# Side-chain changes in a minibinder against a phage virion morphogenesis protein

The target was a phage virion morphogenesis protein from an unclassified Acinetobacter, or possibly one domain of it.

Target sequence: MKTYFDLSDEAEKKLNKIMQFVEGSQRQLLNIIGSVLTQEINVCFVSARDPWGTAWKPLKVRKGQPLRDKGHLKASINYQVYPDYVEIGSGVGAGTNLKYAPYHQFGFSRNVEAHTKDIYFKLNRDGTVGHRFVKKSKSDFAQSVNVKAHTIVVSARPFLPINQEKQVVMPQSWNQAIIHNIRNFIEGGL

Starting binder sequence: MKIKVKEEDILRLRFDDALEFISEELIKEREKIGFPKEIIEELKKEKKDPRKIAIVLSFLLSI

The predicted pose of the binder on its target:
């Protein structure tokens, strides 16, 4: 690096000491960043807001479709430090890989073609068909119904600072949280 | 900060990009407290330079 100033021998020694400390702290600096990013992602789940502050849309429950368990997705978020980098996300390190994580992050749309499906009932003691739908394994009677073509649309509920163009756009508050923790670490070690 | 998307739901940040981020944020703090513009512009020229980070840290720590 070119010297920006003429430095005394004592200033050069001080700079070299600081450089050596930073370079020798590579694993811990990456660990701090991974930990802070994981925490900020978890805040998205707790607050039901994306990284930029926009509230997630409430889930719409369609007949026959279970609600997604965002508790499993939140628990799957982790980070892993490698020698030269850190990774953060669903299924990283000790986290369970949840394949639906990208759909939660970006949303999806799926066309369902017209089809038939069976709905299942139990018989009453008198032999009449009960009025409650039951699981196939518990049913006495199946009735075939027609399902019209339709589109399933799930809105994006982002928890990673990745926009719809797949670009990372860090919120300033997340950057501030990272630098706050890094500064404290560096100040404590010098 | 130059974070890459490895897969649709995994972020990756290289250490030398993390150093650049640290330098940039600390330089912004120095701009806010009125460091001379010539010094600030010179520090901004070198993106991934550990010596630049050490210079900024020496001012931050006042030691």
């Amino acid at each position: 690096m070119k010297t920006y100033f003429d430095l005394s021998d004592e200033a050069e020694k001080k700079l070299n000491k600081i450089m050596q400390f930073v370079e020798g702290s590579q694993r811990q600096l990456l660990n701090i960043i991974g930990s802070v990013l994981t925490q900020e992602i978890n805040v998205c789940f707790v607050s039901a807001r994306d990284p930029w502050g926009t509230a997630w849309k409430p889930l719409k429950v369609r007949k026959g479709q279970p609600l997604r368990d965002k508790g499993h997705l939140k628990a799957s978020i982790n980070y892993q430090v490698y020698p030269d980098y850190v990774e953060i996300g669903s299924g990283v390190g000790a986290g369970t890989n949840l394949k639906y994580a990208p759909y939660h992050q970006f949303g999806f749309s799926r066309n369902v073609e017209a089809h038939t499906k069976d709905i299942y009932f139990k018989l009453n003691r008198d032999g009449t068909v009960g009025h409650r739908f039951v699981k196939k394994s518990k049913s006495d009677f199946a009735q075939s119904v027609n399902v019209k073509a339709h589109t399933i649309v799930v809105s994006a509920r982002p928890f990673l600072p990745i926009n719809q163009e797949k670009q990372v756009v860090m919120p300033q508050s997340w950057n501030q949280a990272i630098i706050h923790n890094i500064r404290n670490f560096i100040e404590g070690g010098l | 900060m130059k974070i890459k998307v490895k897969e649709e739901d995994i972020l990756r940040l290289r250490f030398d990009d993390a150093l650049e981020f640290i330098s940039e944020e600390l330089i912004k703090e120095r701009e806010k407290i009125g460091f001379p513009k010539e010094i600030i512009e010179e520090l901004k020229k070198e993106k991934k330079d550990p010596r630049k980070i050490a210079i900024v840290l020496s001012f931050l720590l006042s030691i």

All structures and outcomes described here were computed predictions, and none was measured in an experiment.

## The strand that pairs with the target

Trial 1 applied I10V+A18H to the starting binder, the initial working design. I10, in the binder's second strand, lay against target E87 and V92, while A18, in its first helix, grazed target I33. The pair greatly worsened predicted binding and was dropped. The binder shifted, bringing V10 to target F106 and K166 and leaving H18 just within reach of target M170. Either a smaller strand residue or a bulkier helix residue could have unsettled the fit.

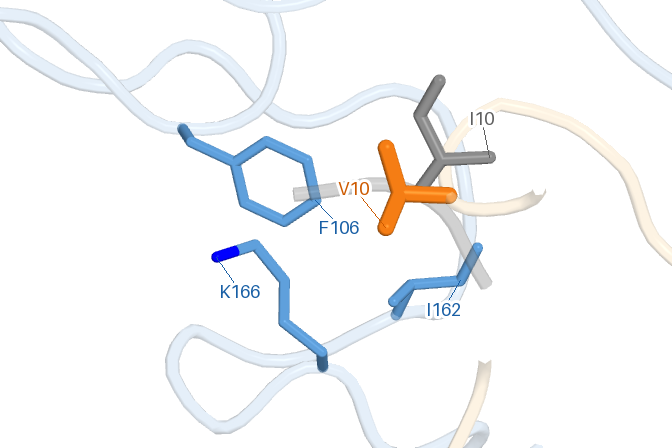
I10V with target F106, I162 and K166, the old binder laid onto the new pose (old side chain gray, new one orange, target residues blue). Only one of the repeated predictions is pictured each time, with dashes for its possible hydrogen bonds; the text counts only contacts that most of the models share.

Trial 2 tested L11Q+L60V. Binder L11 shared a backbone hydrogen bond with target I88 and rested on target P161 and I162; L60, in the third helix, had no steady partner. So changed, the binder was expected to bind far less strongly, and neither change was kept. It could not be placed on the target with confidence. A polar amide probably suited the hydrophobic site of L11 poorly, although L60V may have contributed.

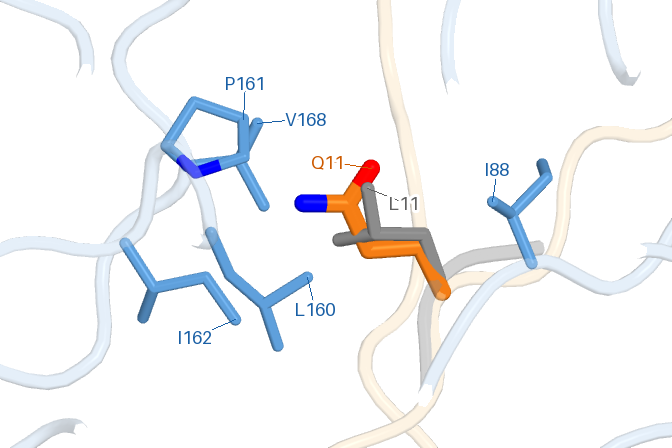
L11Q with target I88, L160, P161, I162 and V168.

Trial 3 combined L13V+A54L. Binder L13 touched target I33 and paired with the backbone of target V86, while A54, in the third helix, met target L15, I18 and M19. This variant won on predicted binding and became the working design. V13 kept both interactions, L54 reached target M19, V22 and E23, and binder S62 gained a hydrogen bond to target K14. Leucine may have fitted the target helix better than alanine, but neither change could be credited alone.

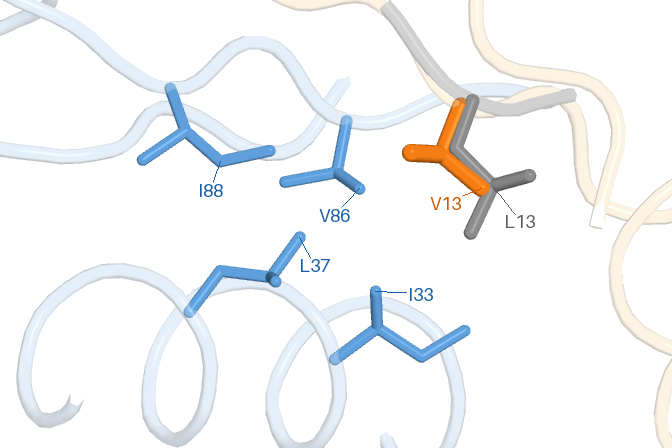
L13V with target I33, L37, V86 and I88.

## The first helix and the two strands

Trial 4 introduced A18I+E46D. Binder A18 only brushed target I33, and E46, in the second helix, made no consistent contact. The changes rendered the binder less sticky in the prediction and were discarded. I18 settled against target L30 and I33 and D46 stayed unengaged, but binder S62 lost target K14. The added bulk at position 18 may have gained local packing at the expense of the fit elsewhere.

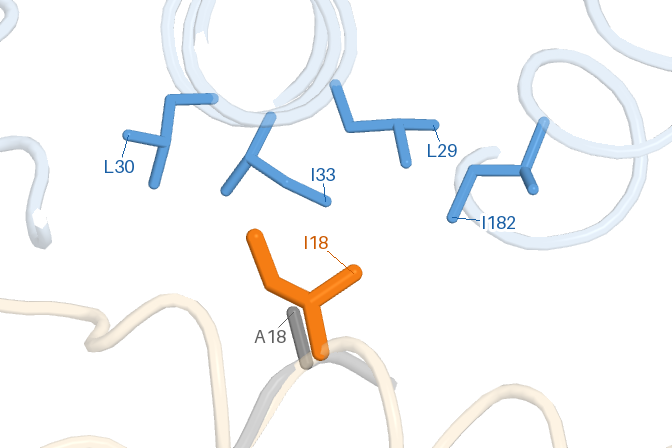
A18I with target L29, L30, I33 and I182.

Trial 5 made V5S+I39E. V5, in the binder's first strand, contacted target I162, and I39, in its second helix, contacted target Y4. Modelled affinity fell, so the working design stood. S5 only skimmed target I162 and V168, and E39 found no steady partner. Replacing two hydrophobic side chains with polar ones probably gave up useful buried surface.

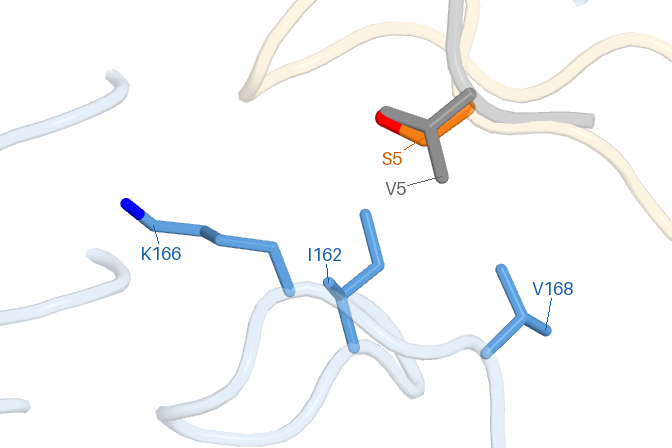
V5S with target I162, K166 and V168.

Trial 6 examined V13I+F21H. Binder V13 touched target I33 and bonded to the backbone of target V86; F21, in the first helix, lay on target N175 and I179. The computed result was a large decrease in binding, and the pair was rejected. In a shifted pose, I13 paired with target I88 and met target P161, I162 and V168, much as binder L11 had done, while H21 made no steady contact. The strand appeared to have slipped out of register, through either change or both.

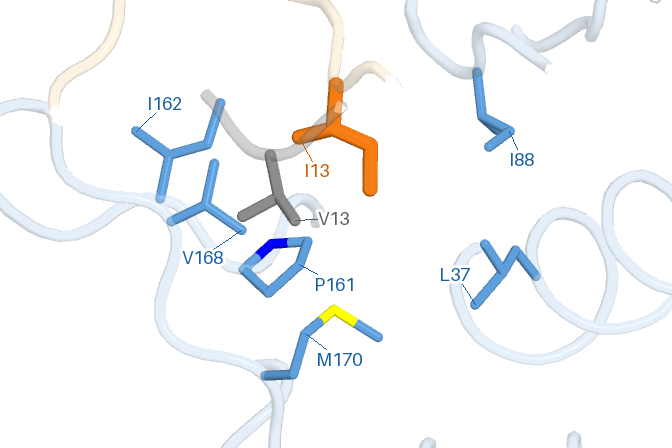
V13I with target I88, P161, I162 and V168, the old binder laid onto the new pose.

Trial 7 tested I10Y+K52V. Binder I10 sat against target E87 and V92, and K52, in the third helix, against target M1. Together the changes worsened predicted binding and were set aside. Y10 retained the same partners, whereas V52 lost its contact and binder F59 parted from target F5. The larger ring apparently offered too little to offset these losses along the third helix.

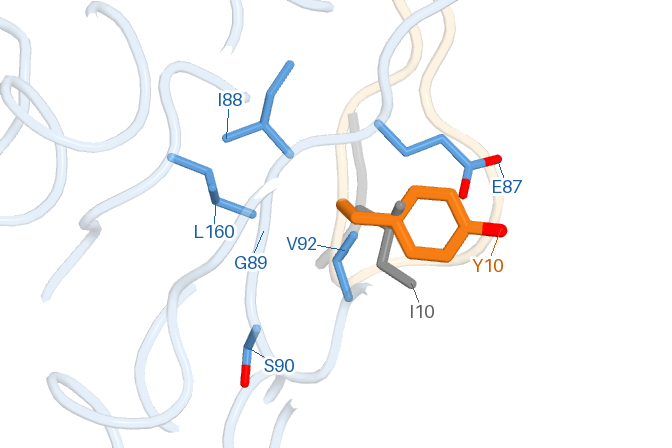
I10Y with target E87, G89, S90 and V92.

## The first helix and the end of the third

Trial 8 applied F15Y+L61A. F15, in the binder's first helix, lay among target Q26, L29 and L30 and shared a backbone hydrogen bond with target D84. L61, in the third helix, touched target I18 and I186. With these changes the binder was predicted to bind more strongly, and both joined L13V+A54L in the working design. Y15 preserved the old interactions, A61 had no steady partner, and binder F59 exchanged target F5 for target K14. The contacts did not clearly explain the gain, though a smaller residue at 61 may have let the helix settle differently.

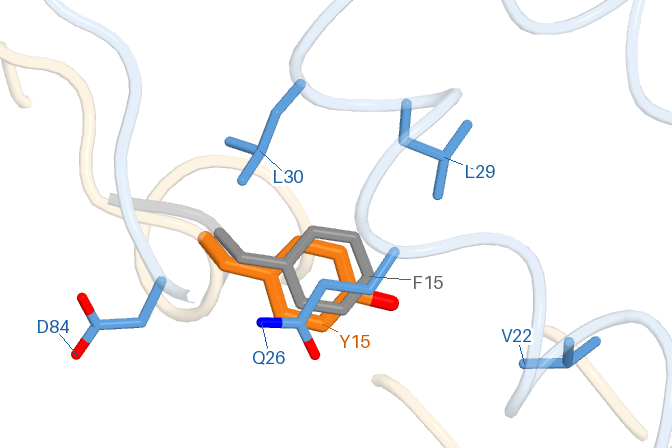
F15Y with target V22, Q26, L29, L30 and D84.

Trial 9 combined A18I+S62T. Binder A18 grazed target I33, while S62 lay against target K14 and made a backbone hydrogen bond to it. Against the working design, the variant lost on computed binding and was dropped. I18 pressed on target I33, but T62 only brushed target K14, I18 and L190, and binder F59 also lost target K14. Crowding at 18 or a branched residue at the helix end could have been responsible.

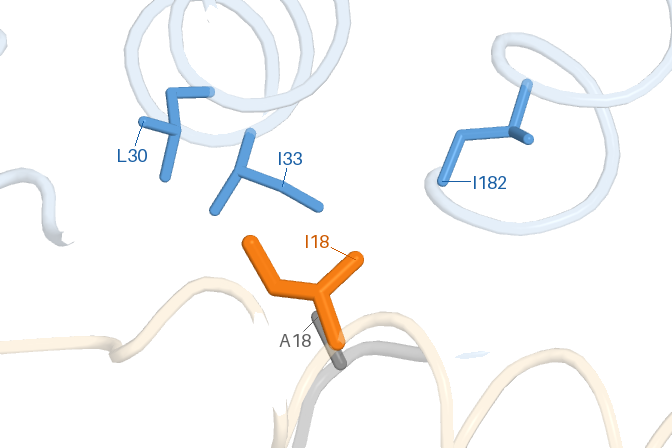
A18I with target L30, I33 and I182.

Trial 10 made Y15F+A18I. Binder Y15 engaged target Q26, L29, L30 and D84, and A18 lightly touched target I33. The pair left the modelled binder less sticky and was not retained. F15 kept those partners except target L30, which I18 now contacted along with target I33. A18I had now accompanied a loss alongside three different changes, suggesting that isoleucine fitted poorly there despite its added contacts.

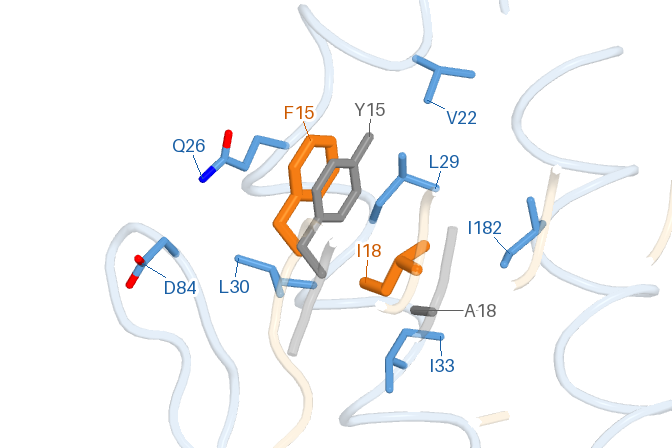
Y15F+A18I with target Q26, L29, L30, I33 and D84.

## The strand region and the helical faces

Trial 11 introduced D9I+F59M. D9, in the binder's second strand, loosely bordered a target patch including A101, P102 and L160; F59, in its third helix, covered target K14, L15 and I18. Predicted affinity fell, and the working design was unchanged. I9 met target S90, P102 and L160, but binder L11 lost its packing with target I88 and L160, and M59 kept only target L15 and I18. Isoleucine may have competed with L11 for space, and methionine may have covered less surface than the ring.

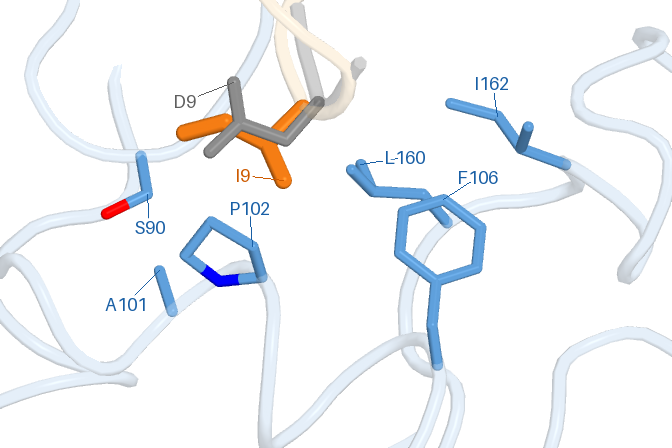
D9I with target S90, A101, P102 and L160.

Trial 12 examined R12A+L54F. Binder R12 lay along target Y85 and E87, forming a salt bridge with the latter, and L54 by then rested on target V22 and I186. A large decrease in binding was computed, and both changes were discarded. The binder adopted a different pose, with A12 unengaged and F54 against target I182 and I186. The missing charge pair, an oversized ring at 54, or both could have displaced it.

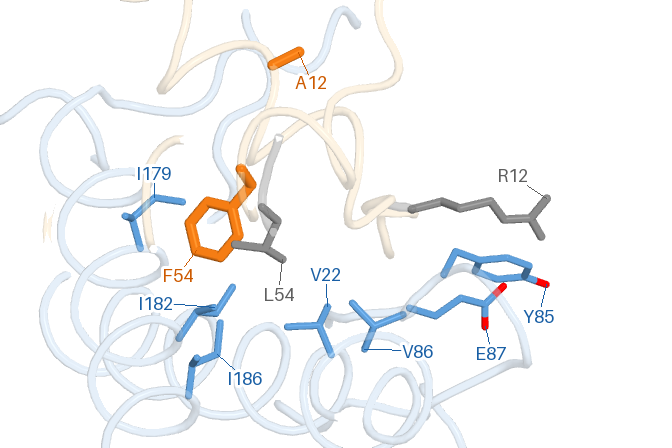
R12A+L54F with target V22, Y85, E87, I182 and I186.

Trial 13 tested E8W+F21N. E8, in the loop between the binder's strands, skimmed target P102, F106, I162 and K166, while binder F21 contacted target N175 and I178. The pair weakened predicted binding and was dropped. W8 lay against target F106, I162 and K166, but N21 scarcely reached target N175. The new packing in the loop apparently did not compensate for losing the ring at 21.

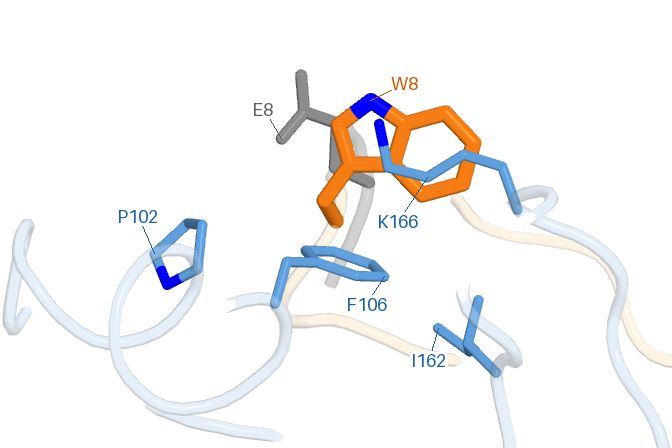
E8W with target P102, F106, I162 and K166.

Trial 14 applied R14I+Y15S, where the binder's second strand met its first helix. R14 grazed target D84 and Y85, and Y15 engaged target Q26, L29, L30 and D84. This binder was expected to bind far less strongly and was rejected. It docked differently, with I14 on target I179 and S15 lacking a steady partner. Serine was probably too small to replace an aromatic anchor, though R14I could also have encouraged the move.

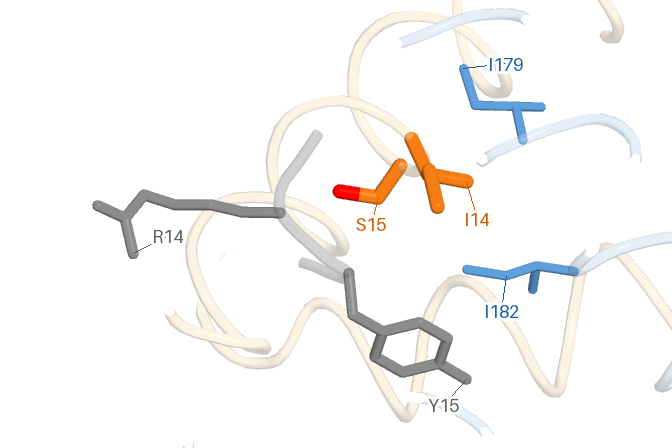
R14I+Y15S with target I179 and I182, the old binder laid onto the new pose.

Trial 15 combined F21A+F59I. Binder F21 touched target N175 and I178, and F59 touched target K14, L15 and I18. The variant lost heavily to the working design on modelled binding and was not kept. A21 had no consistent contact, and I59 only brushed target L15. Removing rings from two helices likely stripped away substantial hydrophobic packing, although their shares could not be separated.

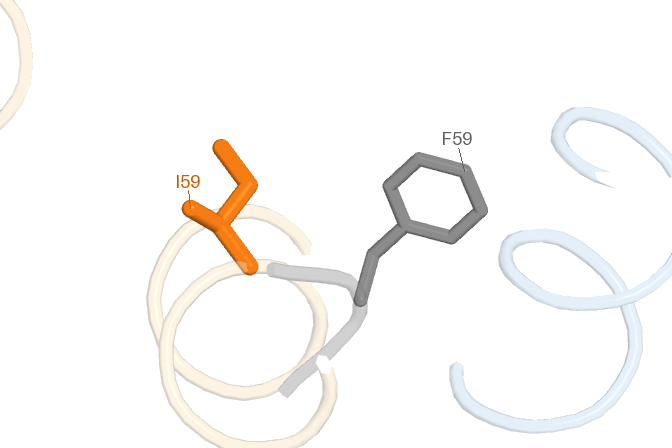
F59I, with the old binder laid onto the new pose and no target residue close enough to be drawn.

## The terminal loops and the second strand

Trial 16 made I3V+D9N. I3, in the binder's N-terminal loop, rested on target V168 and M170, and D9 lay loosely beside the patch around target P102. The changes left the binder about as sticky in the prediction, and the working design stayed in place. V3 kept both partners and N9 settled against target P102, while binder F59 lost target K14. Both substitutions were conservative in shape, which may explain their tolerance.

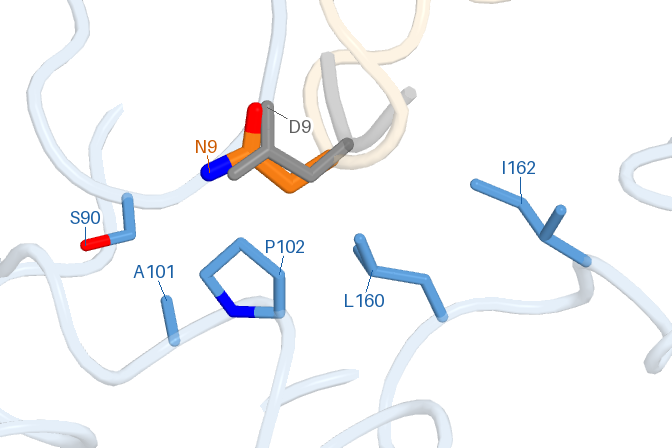
D9N with target S90, A101, P102, L160 and I162.

Trial 17 introduced I10W+I63S. Binder I10 contacted target E87 and V92, whereas the C-terminal I63 had no steady partner. Computed affinity fell, and the pair was set aside. W10 kept the old contacts, added target G89, G91 and N97, and hydrogen-bonded to target N97 and the backbone of target S90; S63 grazed target K14. These richer contacts did not explain the loss.

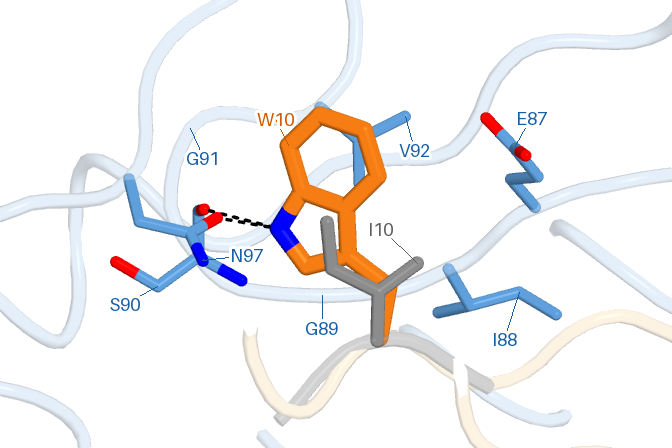
I10W with target E87, G89, S90, G91, V92 and N97.

Trial 18 examined R14N+A18Q. Binder R14 lightly touched target D84 and Y85, as A18 did target I33. The predicted effect was a decrease in binding, and neither change was adopted. N14 kept the same glancing contacts, Q18 pressed on target I33, and binder L54 lost target V22. This again suggested limited room at position 18, although a cost from removing the arginine could not be excluded.

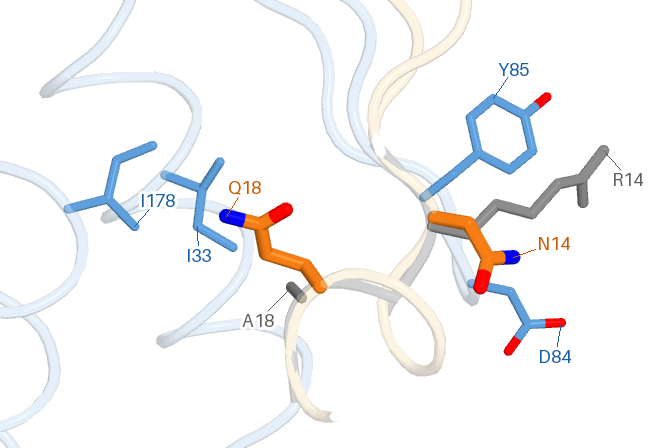
R14N+A18Q with target I33, D84, Y85 and I178.

## The whole interface

The best design carried L13V+F15Y+A54L+L61A, from trials 3 and 8. It was predicted to bind better than the starting binder, and its interface was modelled with confidence.

Final binder sequence: MKIKVKEEDILRVRYDDALEFISEELIKEREKIGFPKEIIEELKKEKKDPRKILIVLSFLASI

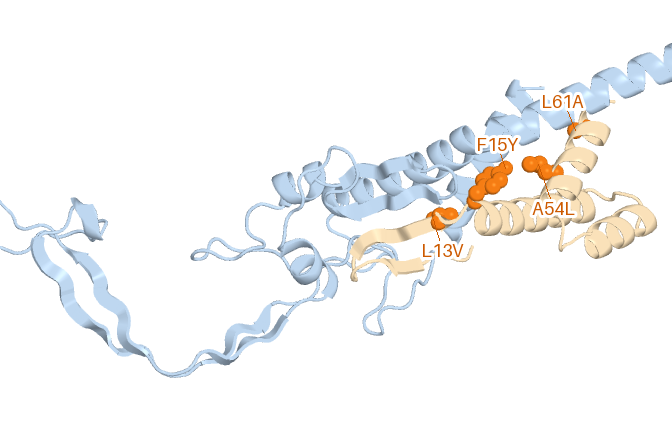
The final complex, with the target pale blue, the binder pale orange and the side chains that differ from the start as orange spheres.

The predictions favored a binder whose second strand paired with target V86 and I88. That strand carried isoleucine at 10, a hydrophobic leucine at 11 against target L160, P161 and I162, a positive arginine at 12 opposite target E87, and a compact valine at 13. Aliphatic residues at binder positions 3 and 5 covered target V168, M170 and I162.

On the binder's helices, the predictions favored aromatic rings at 15, 21 and 59, facing the target surfaces around L29, I178 and L15, respectively. They also favored alanine at 18, leucine at 54, and serine at 62 beside target K14, while a large residue at 61 was dispensable. Binder I22, E25 and I55, and the salt bridges from binder K6 and E29 to target E87 and R183, completed the interface but were never varied.

The predictions argued against enlarging position 18, placing large rings at 10 or 54, removing the charge at 12, or replacing hydrophobic anchors with small or polar residues. Because every trial changed two positions, these single-position preferences remained inferences. Added contacts often accompanied weaker predicted binding, and every variant that moved the binder from its pose fared far worse.